# Designing a minibinder against a Chaetothyriales EthD domain-containing protein

Target, an EthD domain-containing protein from Chaetothyriales: MEYCQFLQPTMAPIEIHLVDLGVAEKSIPENTPVVMINLIKFKPQTTYPKGSPHSTLSGQEAYLTRYGGAFFQLSASMSSDSEQPTVKPLFLGKPQANLIAEPYGGKDIWDMVGIIWYPNFAAFRKLLESKDYQEQALPHRLASIEEYRLYAATELSL

Starting binder, 84 residues: GKLRIDVFVFRIGDKYLAIVMANVGQAPVELVPKDEAKDYLEDVLEEYAEEFLQEPDDEVDVEIELYGIEDDDDLLGLAKKFNN

A model of the two together, with the target as the first chain:
Amino acid sequence: MEYCQFLQPTMAPIEIHLVDLGVAEKSIPENTPVVMINLIKFKPQTTYPKGSPHSTLSGQEAYLTRYGGAFFQLSASMSSDSEQPTVKPLFLGKPQANLIAEPYGGKDIWDMVGIIWYPNFAAFRKLLESKDYQEQALPHRLASIEEYRLYAATELSL
Amino acid sequence: GKLRIDVFVFRIGDKYLAIVMANVGQAPVELVPKDEAKDYLEDVLEEYAEEFLQEPDDEVDVEIELYGIEDDDDLLGLAKKFNN
């Protein structure tokens, strides 16, 4: 048996494929509102680690209610500005069609588009890097999502 | 103190996704049948108010934003009631 232990494949959680947010922050205008553009494909059923207390749901329901509940709660608790919410869902939609024909449009099928507003990138980074997010929200995200795309965008300056 | 509640309601298929964000406490997120959404939101908002209003100076402000929901008289009426 020649295969050594360090060559064993590992199935890393999807979140370890995030870029370094501190590096990304350097290329994003400071103190500028950003929107996070999410394209998400849900697992049919959630996949929690062994021993998890969470019952199985569809990926969509768990993402929207369990991840969403934890995410919005943590977002609110990290920002006590009473005048406006510090995180705002601008659009949550269900993609109905890929309007670019094959082969150019590919076969991408997404279950949800989410456009979430943040006051700046630092607020997004602070949330995602927090221990509470990693403990309370992230498990539901990891259990519910099959594929995603995530883009940080600022308003065009024309 | 002052409690600020922002409600966001999105049409998702044959249900509504209701996101209730408060500046204190929990932030419930639920998929509700369309015909139950008004009662659900009223119950949640009442519960927040009952838990928060403990002192004479306590205030509650609510705003309700509806997205893709222009034909639901119950929700439109609810939003008008609170947003005024």

The target site combined a helical face, including L64, T65, G68, G69, F72 and Q73, with a loop and strand running from T86 to L92. The binder lay against it with its first three strands. All structures and outcomes here come from computational prediction, and real binding may differ. Each round began from the baseline, the best design up to that point.

## Target L64 and the K88–P89 segment

Round 1 tried L17->Q + E65->A. Binder L17 had rested on target L64, while E65 had no persistent contact. Predicted affinity was far lower, and the binder could not be placed reliably. A polar amide may have been a poor partner for leucine, though the two substitutions were not separated.

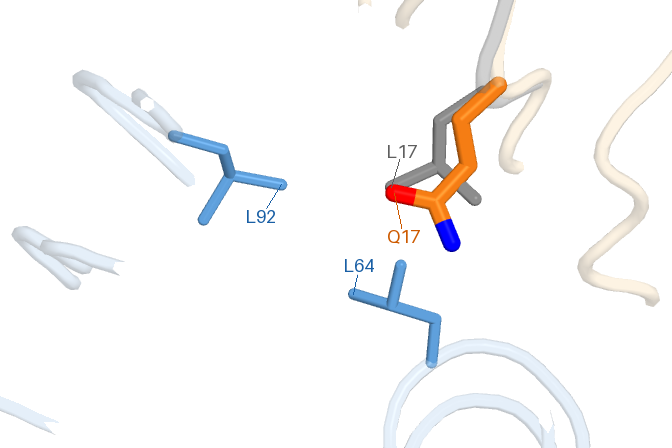
L17->Q overlaid on the earlier pose, with the old side chain in gray, the new one in orange, and target L64 and L92 in blue. Dashes in these pictures mark polar contacts in a single prediction; the discussion ignores those that don't recur across predictions.

In round 2, F8->L + G25->V changed a binder ring lying against target K88 and P89 and a glycine that grazed target Q73. The modelled interface deteriorated sharply, leaving no dependable pose. Leucine lacks a flat face to lay against proline, and valine restricts the backbone, so either could have been responsible.

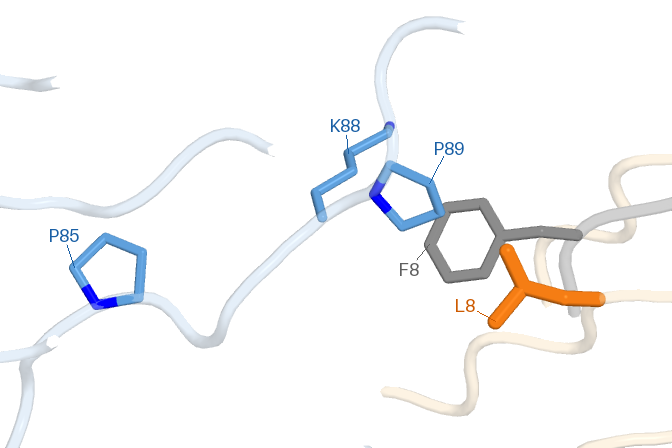
F8->L beside target P85, K88 and P89.

Round 3 made L17->A + L31->A, shortening the binder leucines that sat on target L64 and brushed target T65. The variant was expected to be a much weaker binder, and its placement was uncertain. The alanines probably left too little nonpolar surface against the helix.

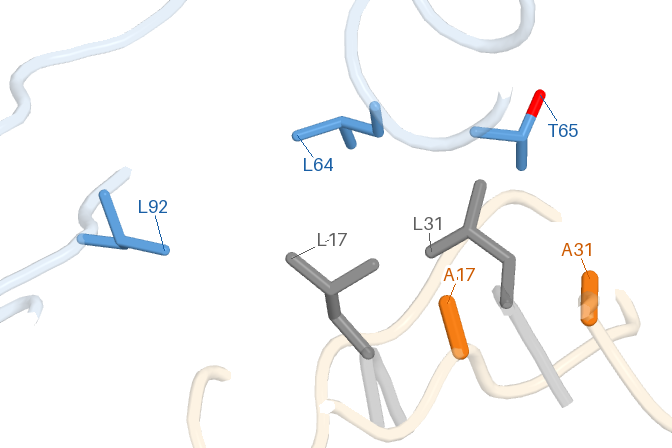
L31->A and L17->A with target L64, T65 and L92.

R4->K + F8->M followed in round 4. Binder R4 had only skimmed target E83, and F8 had covered K88 and P89. Predicted affinity was lower. K4 found no regular partner, and M8 kept P89 but lost K88, suggesting that a flexible chain covered this patch less well than a ring. New contacts from binder M21 to target T86 and from binder N23 to target S80 did not compensate.

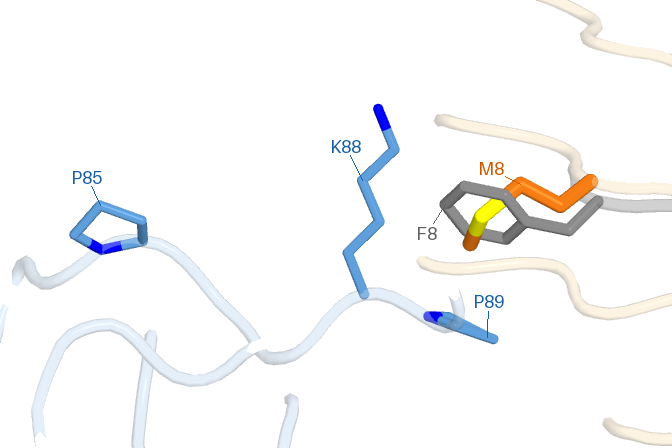
F8->M near target P85, K88 and P89.

## The rim around target S80 and T86, and the helix at T65

Round 5 introduced D6->E + V24->N. Binder D6 had lain against target P85, and loop residue V24 had no lasting contact. The modelled interface improved, and this design became the baseline. E6 lightly touched target T86 and K88, and N24 grazed S80. Binder M21 settled on target T86, and backbone hydrogen bonds joined binder N23 to S80 and G25 to S77, while A27 stopped packing against Q73. A better-seated loop might explain the gain, but the T86 and S80 contacts had also appeared in round 4.

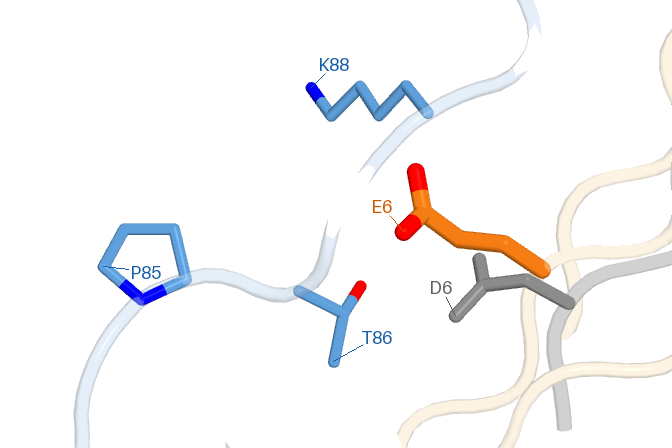
D6->E with target P85, T86 and K88.

Round 6 combined E6->N + N23->D + L31->F + Y67->N. Binder E6 had been close to target T86 and K88, N23 had the backbone bond to S80, L31 now rested on T65, and Y67 brushed P89 and L90. Predicted affinity fell steeply. D23 kept its bond, F31 spread across target E61, L64 and T65, and binder E65 formed a salt bridge with target K88. However, N6 lost contact, and the backbone bonds from binder G25 to S77 and A27 to Q73 disappeared. The larger ring may have displaced the strand, though nothing isolated it.

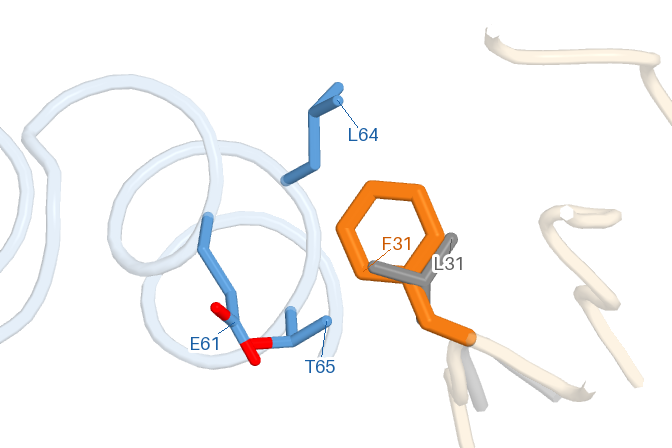
L31->F against target E61, L64 and T65.

## Target F72 and the P89–L92 strand

Round 7 tested F10->L + N23->Q + A27->L + V29->Y. Binder F10 had covered target P89, F91 and L92, and N23 had bonded to S80. A27 had met F72 and bonded to Q73, while V29 sat over G68, G69 and F72. The design was expected to bind far more weakly, and no trustworthy pose emerged. Target glycines let a partner approach the helix closely, so the bulkier residues may not have fitted. Losing the F10 ring was another possible cause.

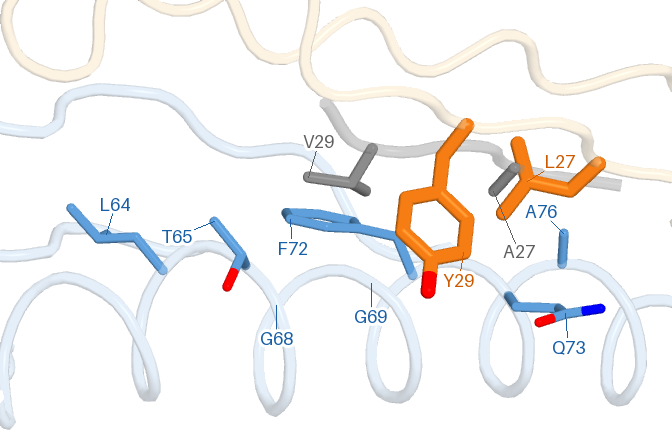
V29->Y and A27->L along target L64, T65, G68, G69, F72, Q73 and A76.

In round 8, F8->Y + P56->E added a hydroxyl to the binder ring on target K88 and P89 and replaced a loop proline with no sustained contact. The modelled interface deteriorated. Y8 held P89 but not K88, and E56 stayed clear of the target. The cost could have come from a shifted ring or a loosened binder loop.

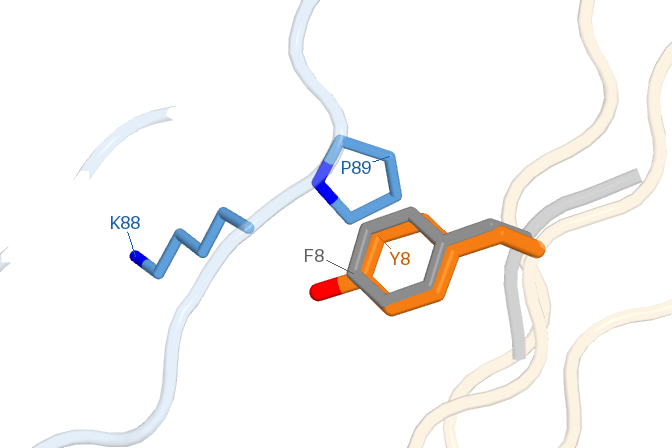
F8->Y next to target K88 and P89.

Round 9 made F10->I + I19->V + N24->T + A27->H. Binder F10 had covered the target strand, I19 and A27 had both leaned on target F72, and N24 had just reached S80. Much weaker binding was predicted, with no reliable arrangement of the two chains. Smaller side chains at 10 and 19 plausibly hollowed out the hydrophobic contact, and histidine may have crowded the helix.

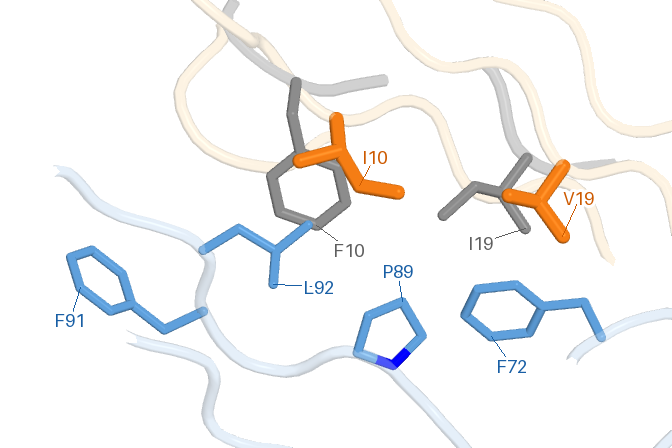
F10->I and I19->V facing target F72, P89, F91 and L92.

Round 10 brought I12->N + M21->H. Binder I12 had been resting on target L64, and M21 had spanned F72 and T86. Predicted affinity was much lower. N12 only grazed target Q60 and L64. H21 lay against F72, A76 and T86 and hydrogen-bonded to S75 and the F72 backbone, and the salt bridge from binder E65 to target K88 reappeared. These polar contacts may not have repaid the cost of burying polar groups and giving up nonpolar cover.

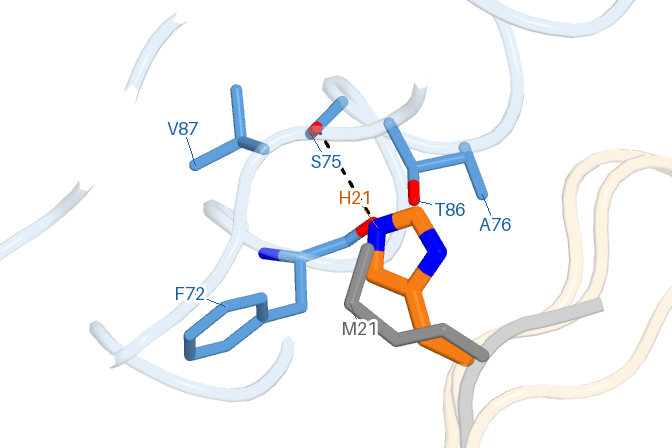
M21->H among target F72, S75, A76, T86 and V87.

F10->E + Q26->V, in round 11, replaced the binder ring on target P89, F91 and L92 and a glutamine at the fringe of Q73 and A76. The modelled interface deteriorated severely, and the pose became uncertain. A carboxylate on that hydrophobic patch was the likelier cause.

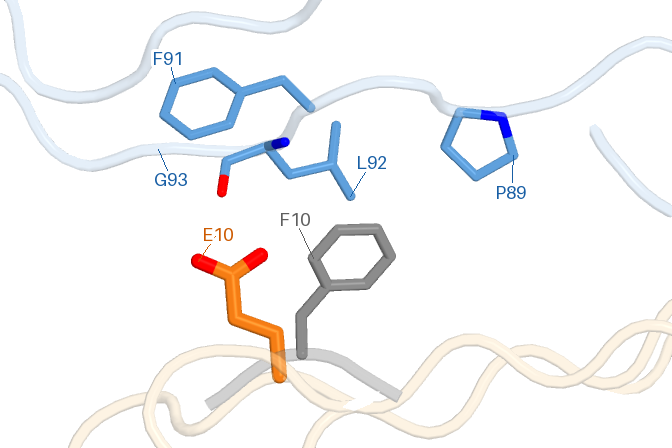
F10->E by target P89, F91, L92 and G93.

Round 12 used F10->Y + I19->M, conservative changes to the binder residues on the target's P89, F91 and L92 patch and on its F72. The result was expected to be a far weaker binder. Y10 retained only L92, while M19 kept F72 and reached P89. Binder M21 moved from T86 to P89, and N23 lost its bond to S80. The patch may have had no room for a hydroxyl, although M19 could also have driven the rearrangement.

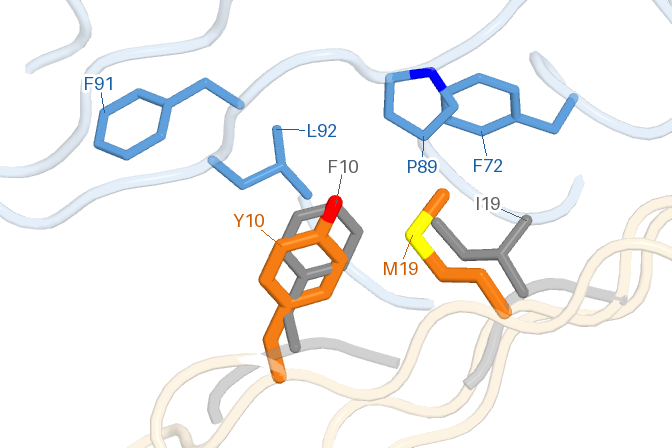
F10->Y and I19->M with target F72, P89, F91 and L92.

## Across the helical face and the neighbouring strand

Round 13 tried L17->E + Q26->K, at the binder's contact with target L64 and its light touch on Q73 and A76. Predicted affinity was lower. Both new residues kept those contacts, but the bond from binder N23 to target S80 was lost. Glutamate's methylenes probably replaced leucine only in part. The milder loss than in round 1 hinted that E65->A had contributed there.

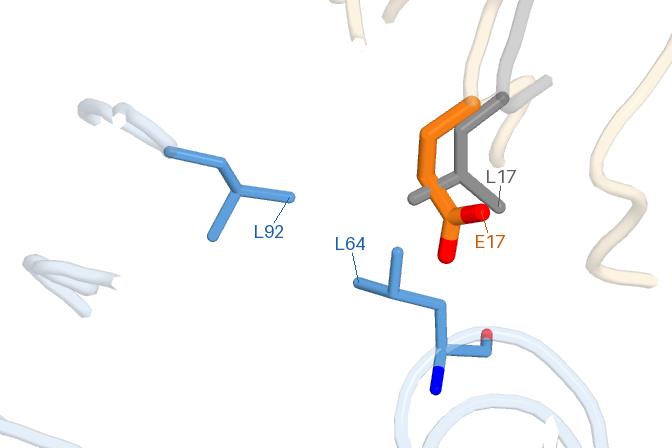
L17->E near target L64 and L92.

Round 14 joined I19->E + Q26->Y + L31->I + Y67->F. Binder I19 had pressed on target F72 and L31 on T65, while Q26 skirted Q73 and A76, and Y67 skirted P89 and L90. The modelled interface deteriorated greatly, and no pose could be trusted. Burying a charge against F72 was the most plausible liability.

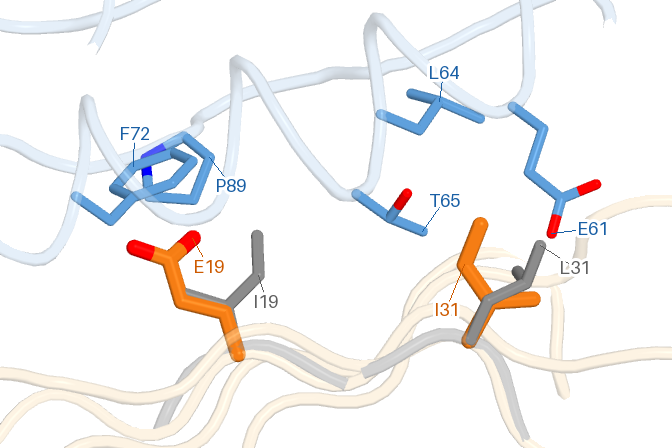
I19->E and L31->I overlaid on the earlier pose, with target E61, L64, T65, F72 and P89.

In round 15 came F8->L + F10->V + G25->P + L31->A. The two binder rings had covered target K88, P89, F91 and L92, G25 had made backbone bonds to Q73 and S77, and L31 had met T65. Predicted affinity was far lower, with the binder's position unresolved. The variant shed much nonpolar surface, and proline cannot donate a backbone hydrogen bond, so several causes were possible.

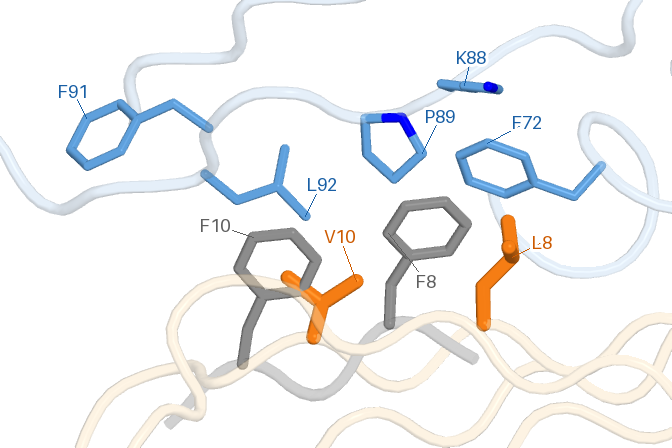
F10->V and F8->L opposite target F72, K88, P89, F91 and L92.

Round 16 applied F8->Y + P28->D + Y67->F + G77->D. Binder F8 had lain on target K88 and P89, Y67 had brushed P89 and L90, and neither P28 nor G77 had a steady partner. This design was expected to be a much stronger binder and became the baseline. Y8 and F67 kept their predecessors' contacts, and neither aspartate engaged the target. Binder A27 traded its F72 contact and backbone bond for packing on Q73, and G25 lost its bond to target S77.

The contacts did not explain the gain. Replacing a proline in a strand and a glycine in a helix might have steadied the binder's fold. Y8 and F67 had each appeared in poorer designs, and no substitution could be credited alone.

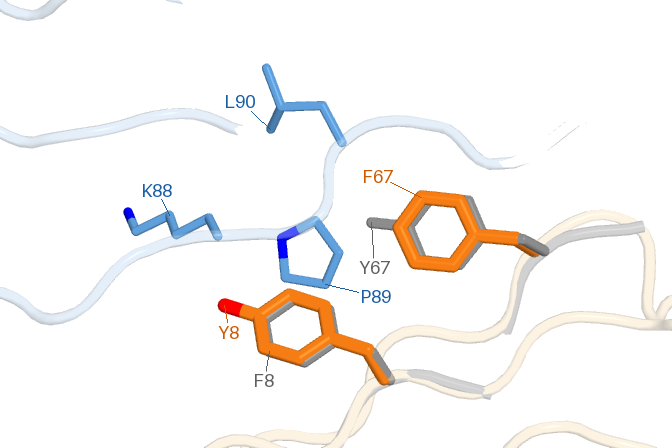
F8->Y and Y67->F beside target K88, P89 and L90.

Round 17 made M21->Y + V29->D. Binder M21 had bridged target F72 and T86, and V29 had covered G68, G69 and F72. The modelled interface deteriorated markedly. Y21 kept T86 and bonded to the target's V87 backbone, while D29 stayed over the glycines and bonded to the G69 backbone. Binder I12 gained target L64, and I19 lost its contact with P89. Both new residues left F72, which probably cost more than the hydrogen bonds returned.

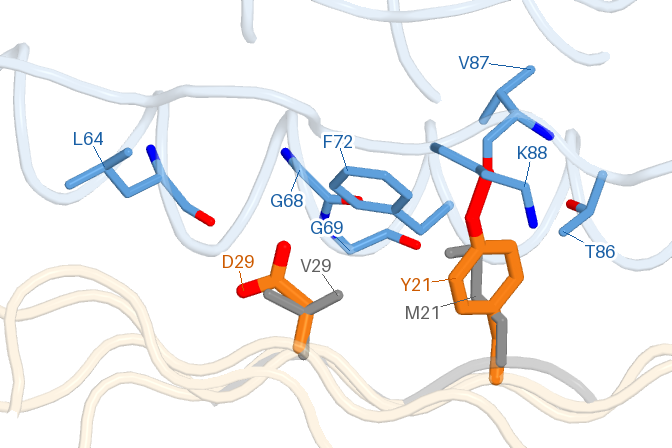
M21->Y and V29->D with target L64, G68, G69, F72, T86, V87 and K88.

## What the site favored

The best design came from round 16 and carried D6->E + F8->Y + V24->N + P28->D + Y67->F + G77->D. Its interface was modelled with confidence, and its predicted affinity was far higher than that of the starting binder.

Final sequence: GKLRIEVYVFRIGDKYLAIVMANNGQADVELVPKDEAKDYLEDVLEEYAEEFLQEPDDEVDVEIELFGIEDDDDLLDLAKKFNN

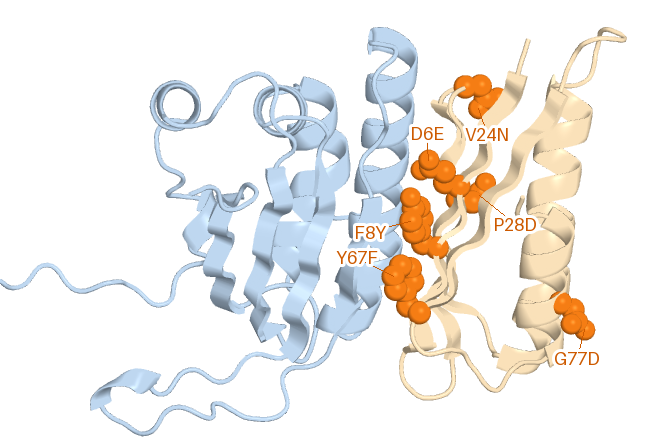
The final complex, with the target in pale blue, the binder in pale orange, and side chains that differ from the start as orange spheres.

Because substitutions always came in groups, the preferences at single positions remained inferences. On the target strand, the predictions favored an aromatic ring at binder position 8 against K88 and P89, and phenylalanine at 10 against P89, F91 and L92. Every variant that replaced F10 fared far worse, even with tyrosine.

On the target helix, they favored nonpolar I19, M21 and V29 around F72, with V29 compact enough to sit over G68 and G69 and a small A27 beside Q73. Binder leucines at 17 and 31 suited target L64 and T65, and backbone bonds from binder N23 and G25 secured the rim at target S80 and Q73.

The predictions argued against shrinking these hydrophobic side chains, adding bulk close to the helix, or placing polar and charged groups on the nonpolar patches, even when they formed new hydrogen bonds. Both gains came with the central hydrophobic contacts largely preserved, and with changes mostly at the rim or away from the target.